# Fitting antibody loops to an exposed β-sheet

An exposed β-sheet poses a chemical problem: hydrophobic side chains lie among charged and polar ones, and a binder that covers the first must also accommodate the second. Here the sheet belongs to a bacterial heavy-metal-associated domain-containing protein, and the binder is an antibody Fv. All structures and binding outcomes below are computed predictions, and none comes from an assay.

Target sequence: MRTEILKVTGMTCGGCVSIIENALRTVPGVSSVAVSLANQEAIVQFSEAQTSQEQLQSAIEKAGYGVAKSGLAAPVSAKGGCCA

Starting design: VH: QVQLVQSGAEVKKPGSSVKVSCKASGGTYRYLAISWVRQAPGQGLEWMGWIFINFSFTNYAQKFQGRVIITADESSNTAYMELNSLKSEDTAVYYCAKDKIEIDGYGGYITLLGFEIWGQGTMVTVSS VL: DIVLTQTPLSLPVSLGDQASISCRSSQSLLDDDDDNYQHWYLQKPGQSPKLLIYKVSNRASGVPDRFSGSGSGTDFTLKISRVEAEDLGVYFCSQEQGSLRVTFGAGTKLELK

Here is the predicted structure of the unmutated complex.
């Protein structure tokens, strides 16, 4: 089991939080998720035997958000529908 | 450096609840993980759970799952531990403790390196 | 949960003795990166616990070099080369593998004969 912080781009309101949490919870091996709108981050607890960082990133991207690497401008992906 | 200051001693009746506070001061803002550890008189240490204050992200020991609620107020850097349905066996000193956190680059894995800072402890006595 | 078994539970000593405390884990604490997140704490009478050794063998700040930790996998040892009066108290081993859950051993009381 590991715990990881992912920097998420494109998060603009509280509705984004629920969408990102639900997307991450669909990834096999994820046991716990929380998202901070203020910090633009997700914390994820998962089984390394079932889950990879790439799967977590893919789930966020499929939901319409980006994942940033440290220290640089995050890629801007297609927006999710959270703040309609 | 960070200091942890806990709320005062409490005397409770069986069946009631207790809520202990733990305020972190001295100013680390980015990431703060607080554990709750209890010690019954003459006995050992028993980890109850932790909270990552920045996310209100919690993990609980199996023994306390369903009885303990750990919450936080990020604006005041304060963690709370609420223990429900108290019994005489819950009489103990309740400590909060800060874990040292390392992150493998920004947006990476979290590594916890031991409880470097401890609160002063809060005595909770449960008696009829 | 991972169970940590400490031996002995009580360790009577004279000042200046060597002391050795064992901690055995119910499962291996080796992670994918070959690290063991096994720690030692000292609790003196009437005080909060204090971190003594982290990650098996690293002394916390201000800890004298007469304290040493060793071990890997399931077996871990704390040694005190020359016991001093300020070393008396209860020693707890702990683990926090995977940043998930923490468990403690039952403690070893280091006390004068």
């Amino acid at each position: 089991m590991r715990t990881e912080i992912l920097k998420v781009t494109g998060m603009t309101c509280g509705g984004c939080v629920s969408i990102i949490e639900n997307a991450l919870r669909t990834v096999p091996g994820v046991s716990s998720v929380a998202v901070s709108l203020a910090n633009q981050e997700a914390i994820v607890q998962f089984s390394e035997a079932q889950t990879s960082q790439e799967q977590l990133q893919s789930a966020i991207e499929k939901a319409g958000y980006g994942v940033a690497k440290s220290g640089l401008a995050a890629p801007v992906s297609a927006k999710g529908g959270c703040c309609a | 450096q960070v200091q942890l200051v806990q709320s005062g001693a409490e005397v409770k009746k069986p069946g009631s609840s207790v809520k202990v506070s733990c305020k972190a001061s001295g100013g680390t803002y980015r990431y703060l993980a607080i554990s709750w550890v209890r010690q019954a008189p003459g006995q050992g240490l028993e980890w109850m759970g932790w909270i990552f204050i920045n996310f209100s992200f919690t993990n609980y020991a199996q023994k306390f799952q369903g009885r303990v609620i750990i919450t936080a107020d990020e604006s005041s850097n304060t963690a709370y531990m609420e223990l429900n349905s108290l019994k005489s066996e819950d009489t103990a000193v309740y400590y909060c403790a800060k874990d040292k956190i390392e992150i493998d680059g920004y947006g990476g894995y979290i590594t916890l390196l031991g409880f470097e800072i401890w609160g002063q402890g809060t005595m909770v006595t449960v008696s009829s | 949960d991972i169970v940590l078994t400490q031996t002995p539970l009580s360790l009577p000593v004279s000042l200046g003795d060597q002391a050795s405390i064992s901690c055995r884990s119910s499962q291996s604490l080796l992670d994918d990166d070959d690290d063991n997140y096994q720690h030692w704490y000292l609790q003196k009478p009437g005080q909060s616990p204090k971190l003594l050794i982290y990650k098996v063998s690293n002394r916390a700040s201000g800890v004298p070099d007469r304290f040493s930790g060793s071990g890997s996998g399931t077996d871990f040892t704390l040694k005190i080369s020359r016991v001093e009066a300020e070393d008396l108290g209860v020693y707890f081993c702990s683990q926090e593998q995977g940043s998930l859950r923490v468990t403690f051993g039952a403690g070893t009381k280091l006390e004068l004969k």

Numbering is sequential along each chain rather than following an antibody scheme. Binder residues are marked heavy or light, and unmarked residues are the target's. Each variant is made from, and compared with, the working design, meaning the best so far.

## The sheet face around I5 and I43

Q: Heavy Y31 lies against I5 and hydrogen-bonds to E41, while heavy F52 covers I5 and I43. What does heavy Y31T+F52S do?

A: The variant ranks far lower, with no reliable model of the complex. Small polar side chains probably leave the isoleucines uncovered, though neither mutation is tested alone.

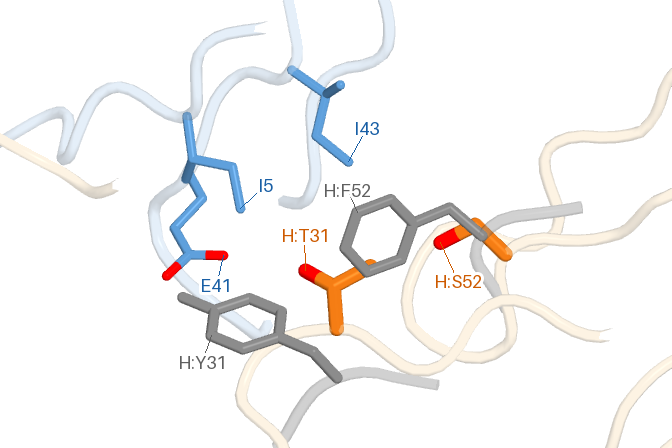
Heavy Y31T+F52S near I5, E41 and I43, with old side chains gray, new ones orange and target residues blue. Throughout, dashed lines are the polar contacts of just the one model drawn; the text follows the consensus of the predictions, so the two can differ.

Q: How does heavy F52N + light G98T fare, replacing that same phenylalanine and a glycine that grazes M1, R2 and T3?

A: Predicted affinity is far lower, and the binding geometry is uncertain. An amide is plausibly a poor partner for isoleucines.

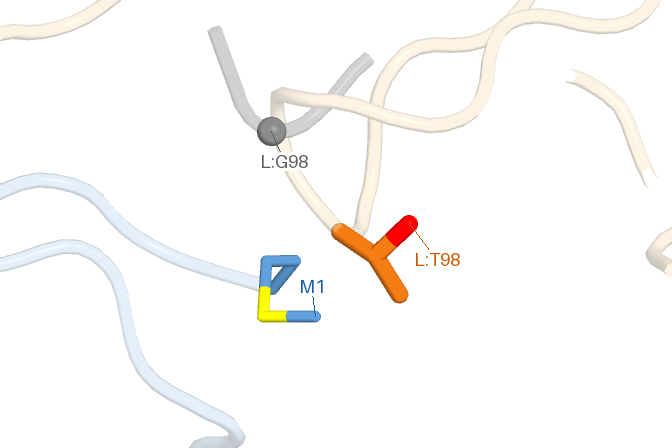
Light G98T beside M1.

Q: Heavy F57 spans S32, V33, A34, I43 and Q45, whereas light D34 has no lasting contact. What follows from heavy F57A + light D34G?

A: It ranks far lower and cannot be placed reliably. The likelier cause is alanine's methyl group standing in for a broad ring.

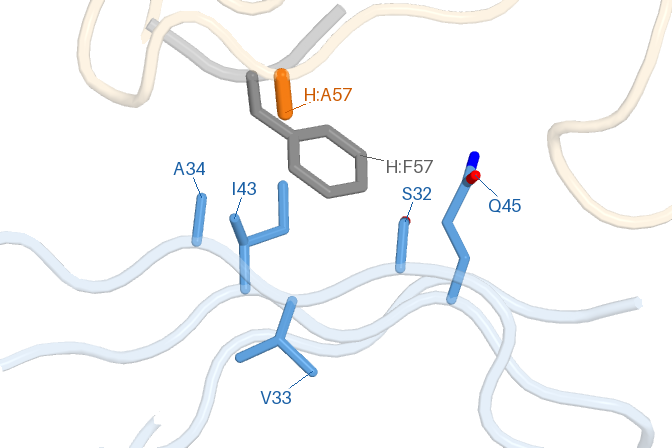
Heavy F57A with S32, V33, A34, I43 and Q45.

Q: Heavy I110 pairs its backbone with T3 and rests against T3, I5 and I43. What if it changes along with that ring, in heavy F57L+I110R?

A: Predicted affinity is much lower. No dependable structure emerges, but arginine would bring charge onto a hydrophobic patch, and leucine offers less surface than phenylalanine.

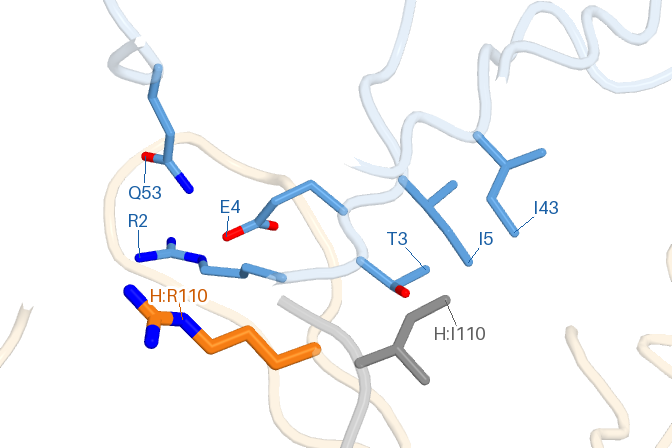
Heavy I110R among T3, E4, I5 and I43.

## The N-terminal strand and the neighboring sheet

Q: Light L100 leans on M1. What happens with heavy F57Y + light L100H, which also adds a hydroxyl to the ring over A34 and I43?

A: This variant ranks lower, and its contacts are unresolved. Both mutations add polarity at largely nonpolar contacts, which may be the cost.

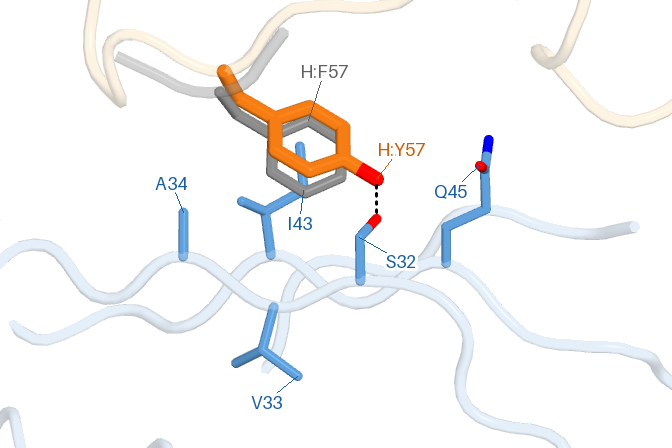
Heavy F57Y over S32, A34, I43 and Q45.

Q: Heavy G108 pairs its backbone with I5, light D31 brushes R2, and light G98 skims the N-terminus. What about heavy G108E + light D31E+G98A?

A: Predicted affinity is lower. Heavy E108 keeps the backbone bond and reaches K7, but sits near E41, suggesting repulsion. Light A98 settles on M1, which light E31 grazes and light L100 leaves. Heavy I110 also loses I43.

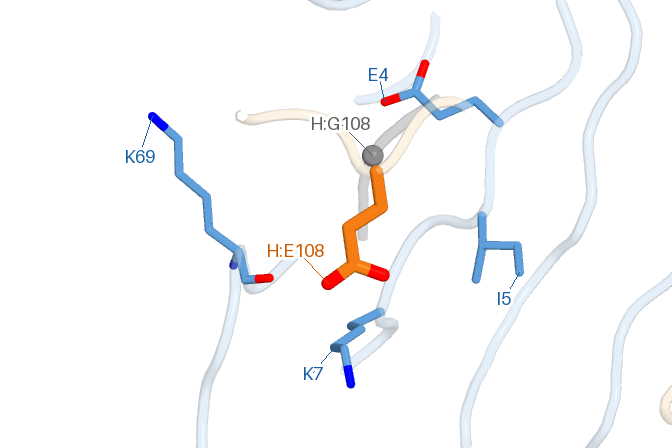
Heavy G108E with E4, I5, K7 and K69.

Q: Heavy R30 forms a salt bridge with E41. How does heavy R30Y+F57W + light D31A do, also altering the ring over I43 and the aspartate near R2?

A: It ranks far lower, without a trustworthy pose. Tyrosine cannot keep the salt bridge, a plausible cost, although the mutations cannot be separated.

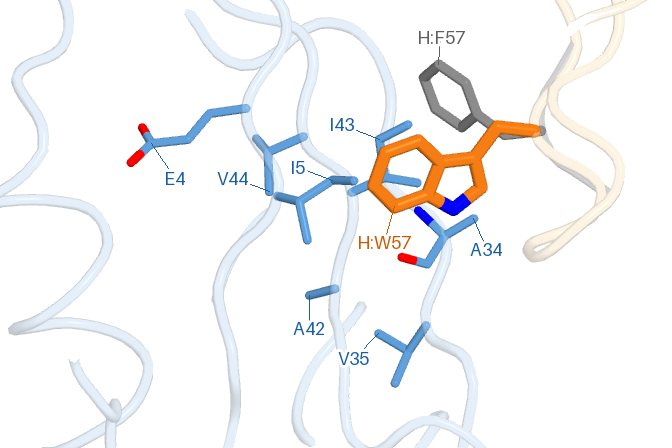
Heavy F57W near A34, V35 and I43, with the variant laid onto the earlier design's pose.

Q: Heavy G107 only skims E4 and I5. What does heavy F57Y+G107R + light L100H give, revisiting the contacts at I43 and M1?

A: Predicted affinity is far lower, with no clear geometry. The other two mutations cost less without heavy G107R, so arginine seems to add a penalty, perhaps through bulk or charge.

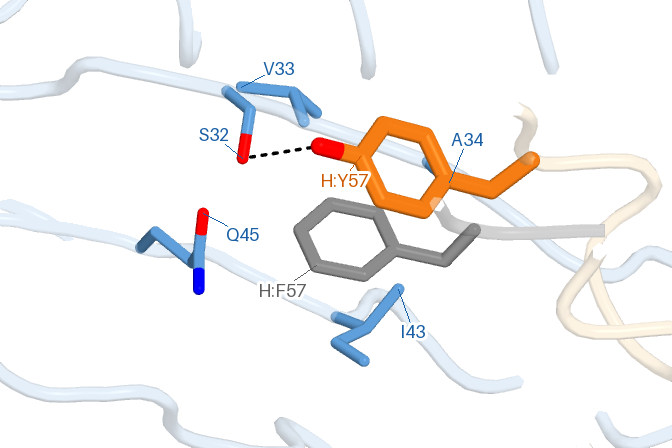
Heavy F57Y beside S32, V33, A34, I43 and Q45.

Q: Heavy I110 sits on T3, I5 and I43, and light S99 just reaches T3 and Q45. What comes of heavy I110Y + light S99H?

A: The pair ranks far lower and has no reliable placement. Tyrosine, like arginine earlier, may be too large or polar for the isoleucine's niche.

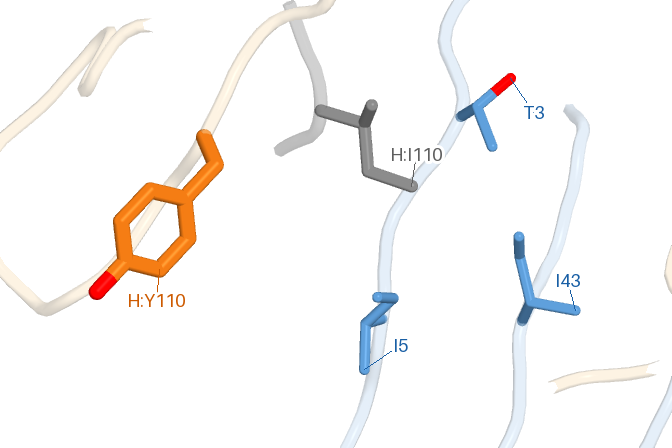
Heavy I110Y with T3, I5 and I43, superimposed on the earlier design's pose.

## The rim and the outer strands

Q: Heavy Y106 rests on S70, and heavy F57 on the sheet around A34. How does heavy F57W+Y106G compare?

A: It ranks lower, and its contacts are uncertain. Glycine removes the ring at S70 and may loosen CDR-H3, so tryptophan's own effect is unknown.

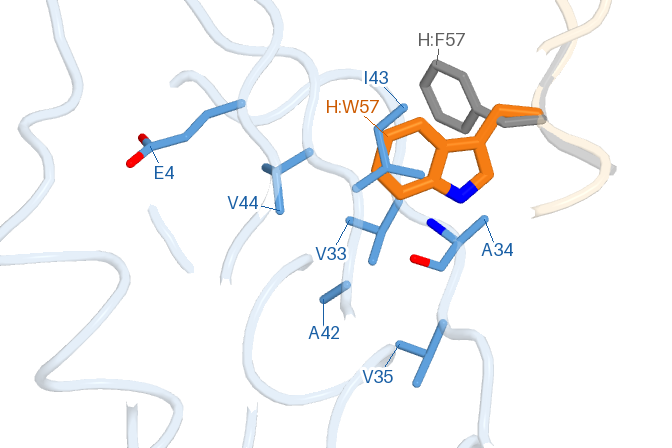
Heavy F57W near V33, A34 and I43, overlaid on the earlier design's pose.

Q: Heavy N59 grazes Q45, as light G98 does the N-terminus. What do the rings of heavy N59F + light G98Y bring?

A: Predicted affinity is about the same, so the starting design remains the working design. Heavy F59 meets Q45 and light Y98 meets R2, while light L100 loses M1. Gains and losses may cancel.

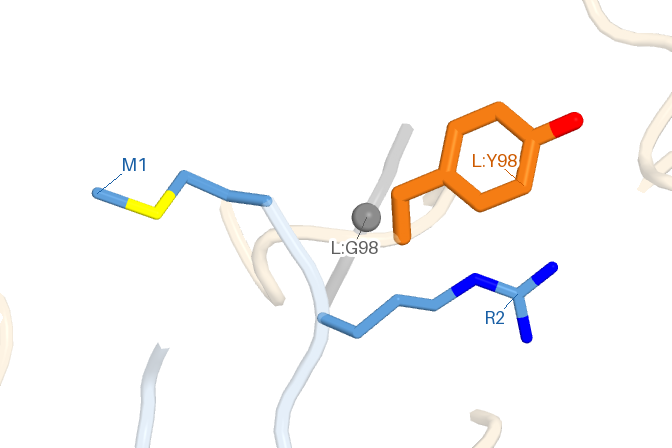
Light G98Y beside M1 and R2.

Q: Heavy Y109 lies against R2, E4, F46 and Q53, while heavy G107 brushes E4 and I5. Where does heavy G107T+Y109K rank?

A: It ranks higher and becomes the working design. Heavy T107 makes a backbone hydrogen bond to Q53, which may account for the gain. Heavy K109 keeps only R2, a like charge, so its contacts offer no explanation.

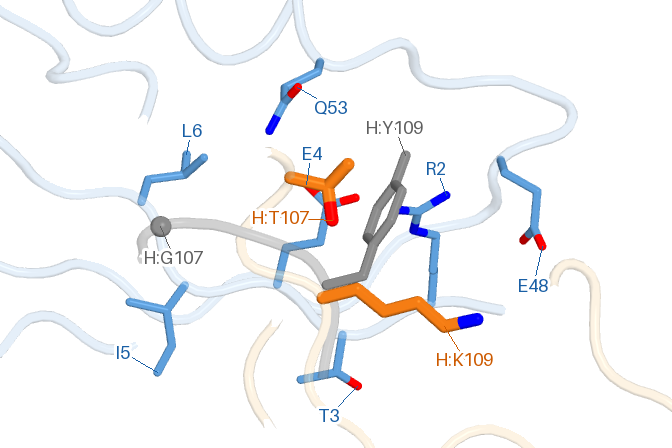
Heavy G107T+Y109K with R2, E4, I5 and Q53.

Q: Heavy F57 now covers S32, A34, I43 and Q45, and light V102 makes no sustained contact. What does heavy F57W + light V102T do?

A: Predicted affinity is higher, and both mutations carry forward. Heavy W57 keeps those partners, adds T3 and hydrogen-bonds to S32, while light T102 stays off the target. Heavy N54 gains a backbone bond to S36, and heavy F55 reaches V35. Heavy I103 meets I5 as heavy F52 and heavy F55 leave it, and light L100 releases M1.

The larger ring probably suits this surface. Its earlier poor showings may reflect the accompanying mutations or the different CDR-H3.

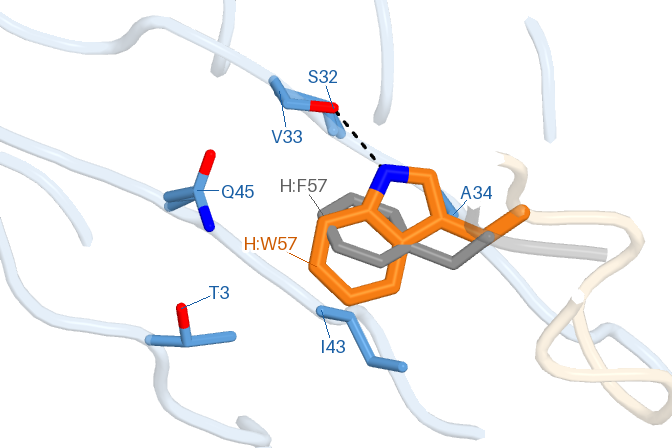
Heavy F57W with T3, S32, A34, I43 and Q45.

Q: Light S99 now bonds through its backbone to Q45, light G98 skims Q45 and the N-terminus, and heavy T58 has no stable contact. What about heavy T58I + light G98D+S99F?

A: This variant ranks higher and becomes the working design. Of the new residues, only light F99 steadily touches the target, covering T3 and Q45. Light D32 gains a hydrogen bond to the M1 backbone, and light D33 a salt bridge with R2, although it also nears E48. These gains may outweigh heavy W57 losing T3 and its S32 bond, and heavy I110 losing E4.

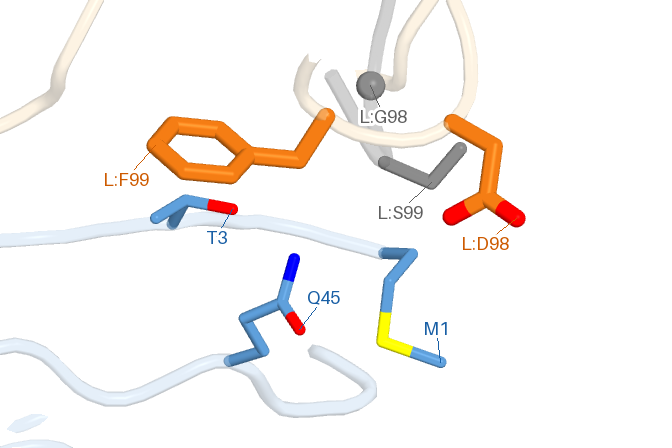
Light G98D+S99F near M1, T3 and Q45.

## The S36 patch and the strand edge

Q: Heavy F55 spreads over A34, V35, S36, E41 and I43, and heavy G108 pairs with the I5 backbone. How does heavy F55L+G108T fare?

A: Predicted affinity is lower. Heavy L55 retains only A34 and S36, while heavy T108 keeps the pairing and adds hydrogen bonds to E4 and I5. Heavy Y31 shifts from I5 toward S36, N39 and I43, and heavy R30 loses some contact with N39. The new bonds apparently do not repay the lost coverage.

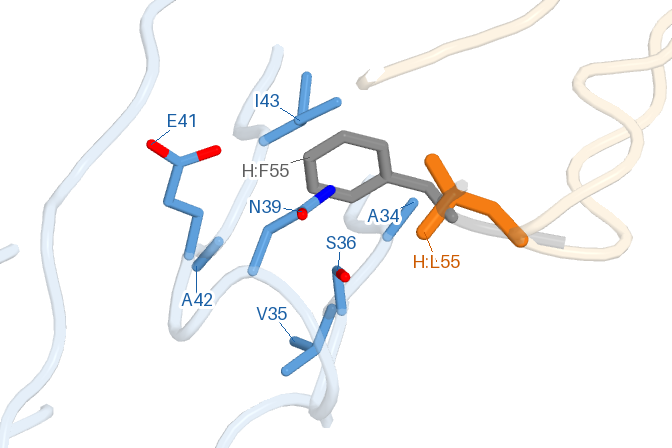
Heavy F55L with A34, V35, S36, E41 and I43.

Q: What happens when heavy Y31M+F55Q replaces that same ring and the tyrosine on I5 and E41?

A: It ranks far lower, with no dependable structure. Losing both aromatic faces and the hydroxyl that bonds to E41 is the likely cause.

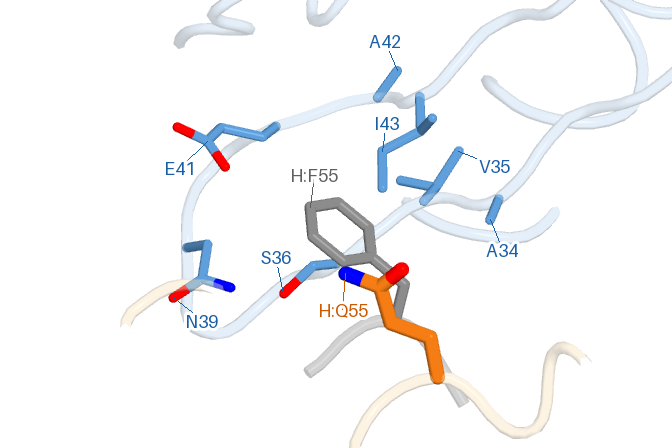
Heavy F55Q near A34, S36, E41 and I43.

Q: And heavy F55M+G108T, which puts a flexible chain on the S36 patch and again replaces the glycine paired with I5?

A: Predicted affinity is far lower. Heavy M55 keeps the ring's partners except E41, heavy T108 adds a bond to the I5 backbone, and light D98 bonds to Q45. However, heavy R30 loses its hydrogen bonds to N39, and heavy W57 leaves Q45. Methionine touches more than leucine does, so its own contacts do not explain the larger drop.

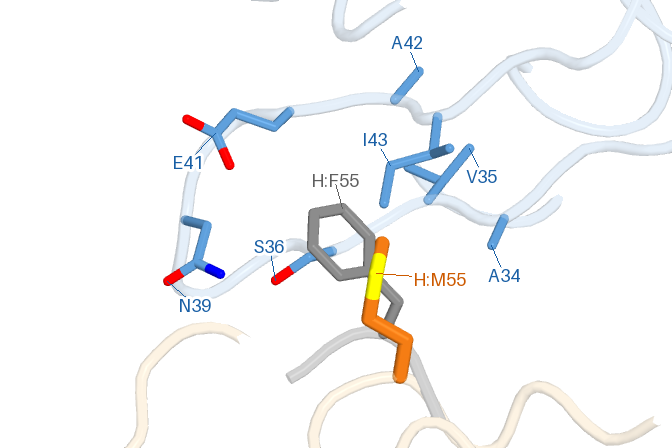
Heavy F55M with A34, V35, S36, N39, E41 and I43.

## The interface as a whole

The best design carries heavy F57W+T58I+G107T+Y109K and light G98D+S99F+V102T. It ranks far higher than the starting design, and its interface is modelled with confidence.

Final design: VH: QVQLVQSGAEVKKPGSSVKVSCKASGGTYRYLAISWVRQAPGQGLEWMGWIFINFSWINYAQKFQGRVIITADESSNTAYMELNSLKSEDTAVYYCAKDKIEIDGYTGKITLLGFEIWGQGTMVTVSS VL: DIVLTQTPLSLPVSLGDQASISCRSSQSLLDDDDDNYQHWYLQKPGQSPKLLIYKVSNRASGVPDRFSGSGSGTDFTLKISRVEAEDLGVYFCSQEQDFLRTTFGAGTKLELK

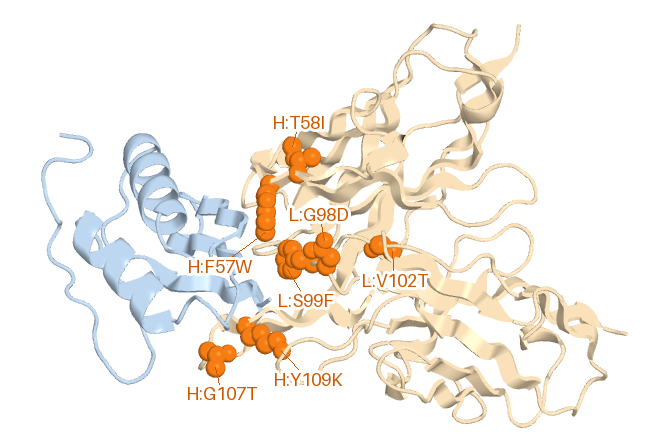
The final complex, with the target pale blue, the binder pale orange and side chains that differ from the start as orange spheres.

Because mutations come in groups, lessons about single positions are inferences. The predictions favor aromatic cover across the sheet: heavy Y31 on I5 and E41, heavy F52 on I43, and heavy F55 and heavy W57 over A34 and I43. Along the strand edge, they favor glycine at heavy 108 and isoleucine at heavy 110, whose backbones pair with I5 and T3.

Around that core, the favored design places heavy R30 at N39 and E41, heavy T107 at Q53, acidic light D33 at R2, and aromatic light F99 over T3 and Q45. The predictions argue against swapping the central rings for small, polar or aliphatic side chains, putting arginine at heavy 107, putting arginine or tyrosine at heavy 110, and adding negative charge beside E41.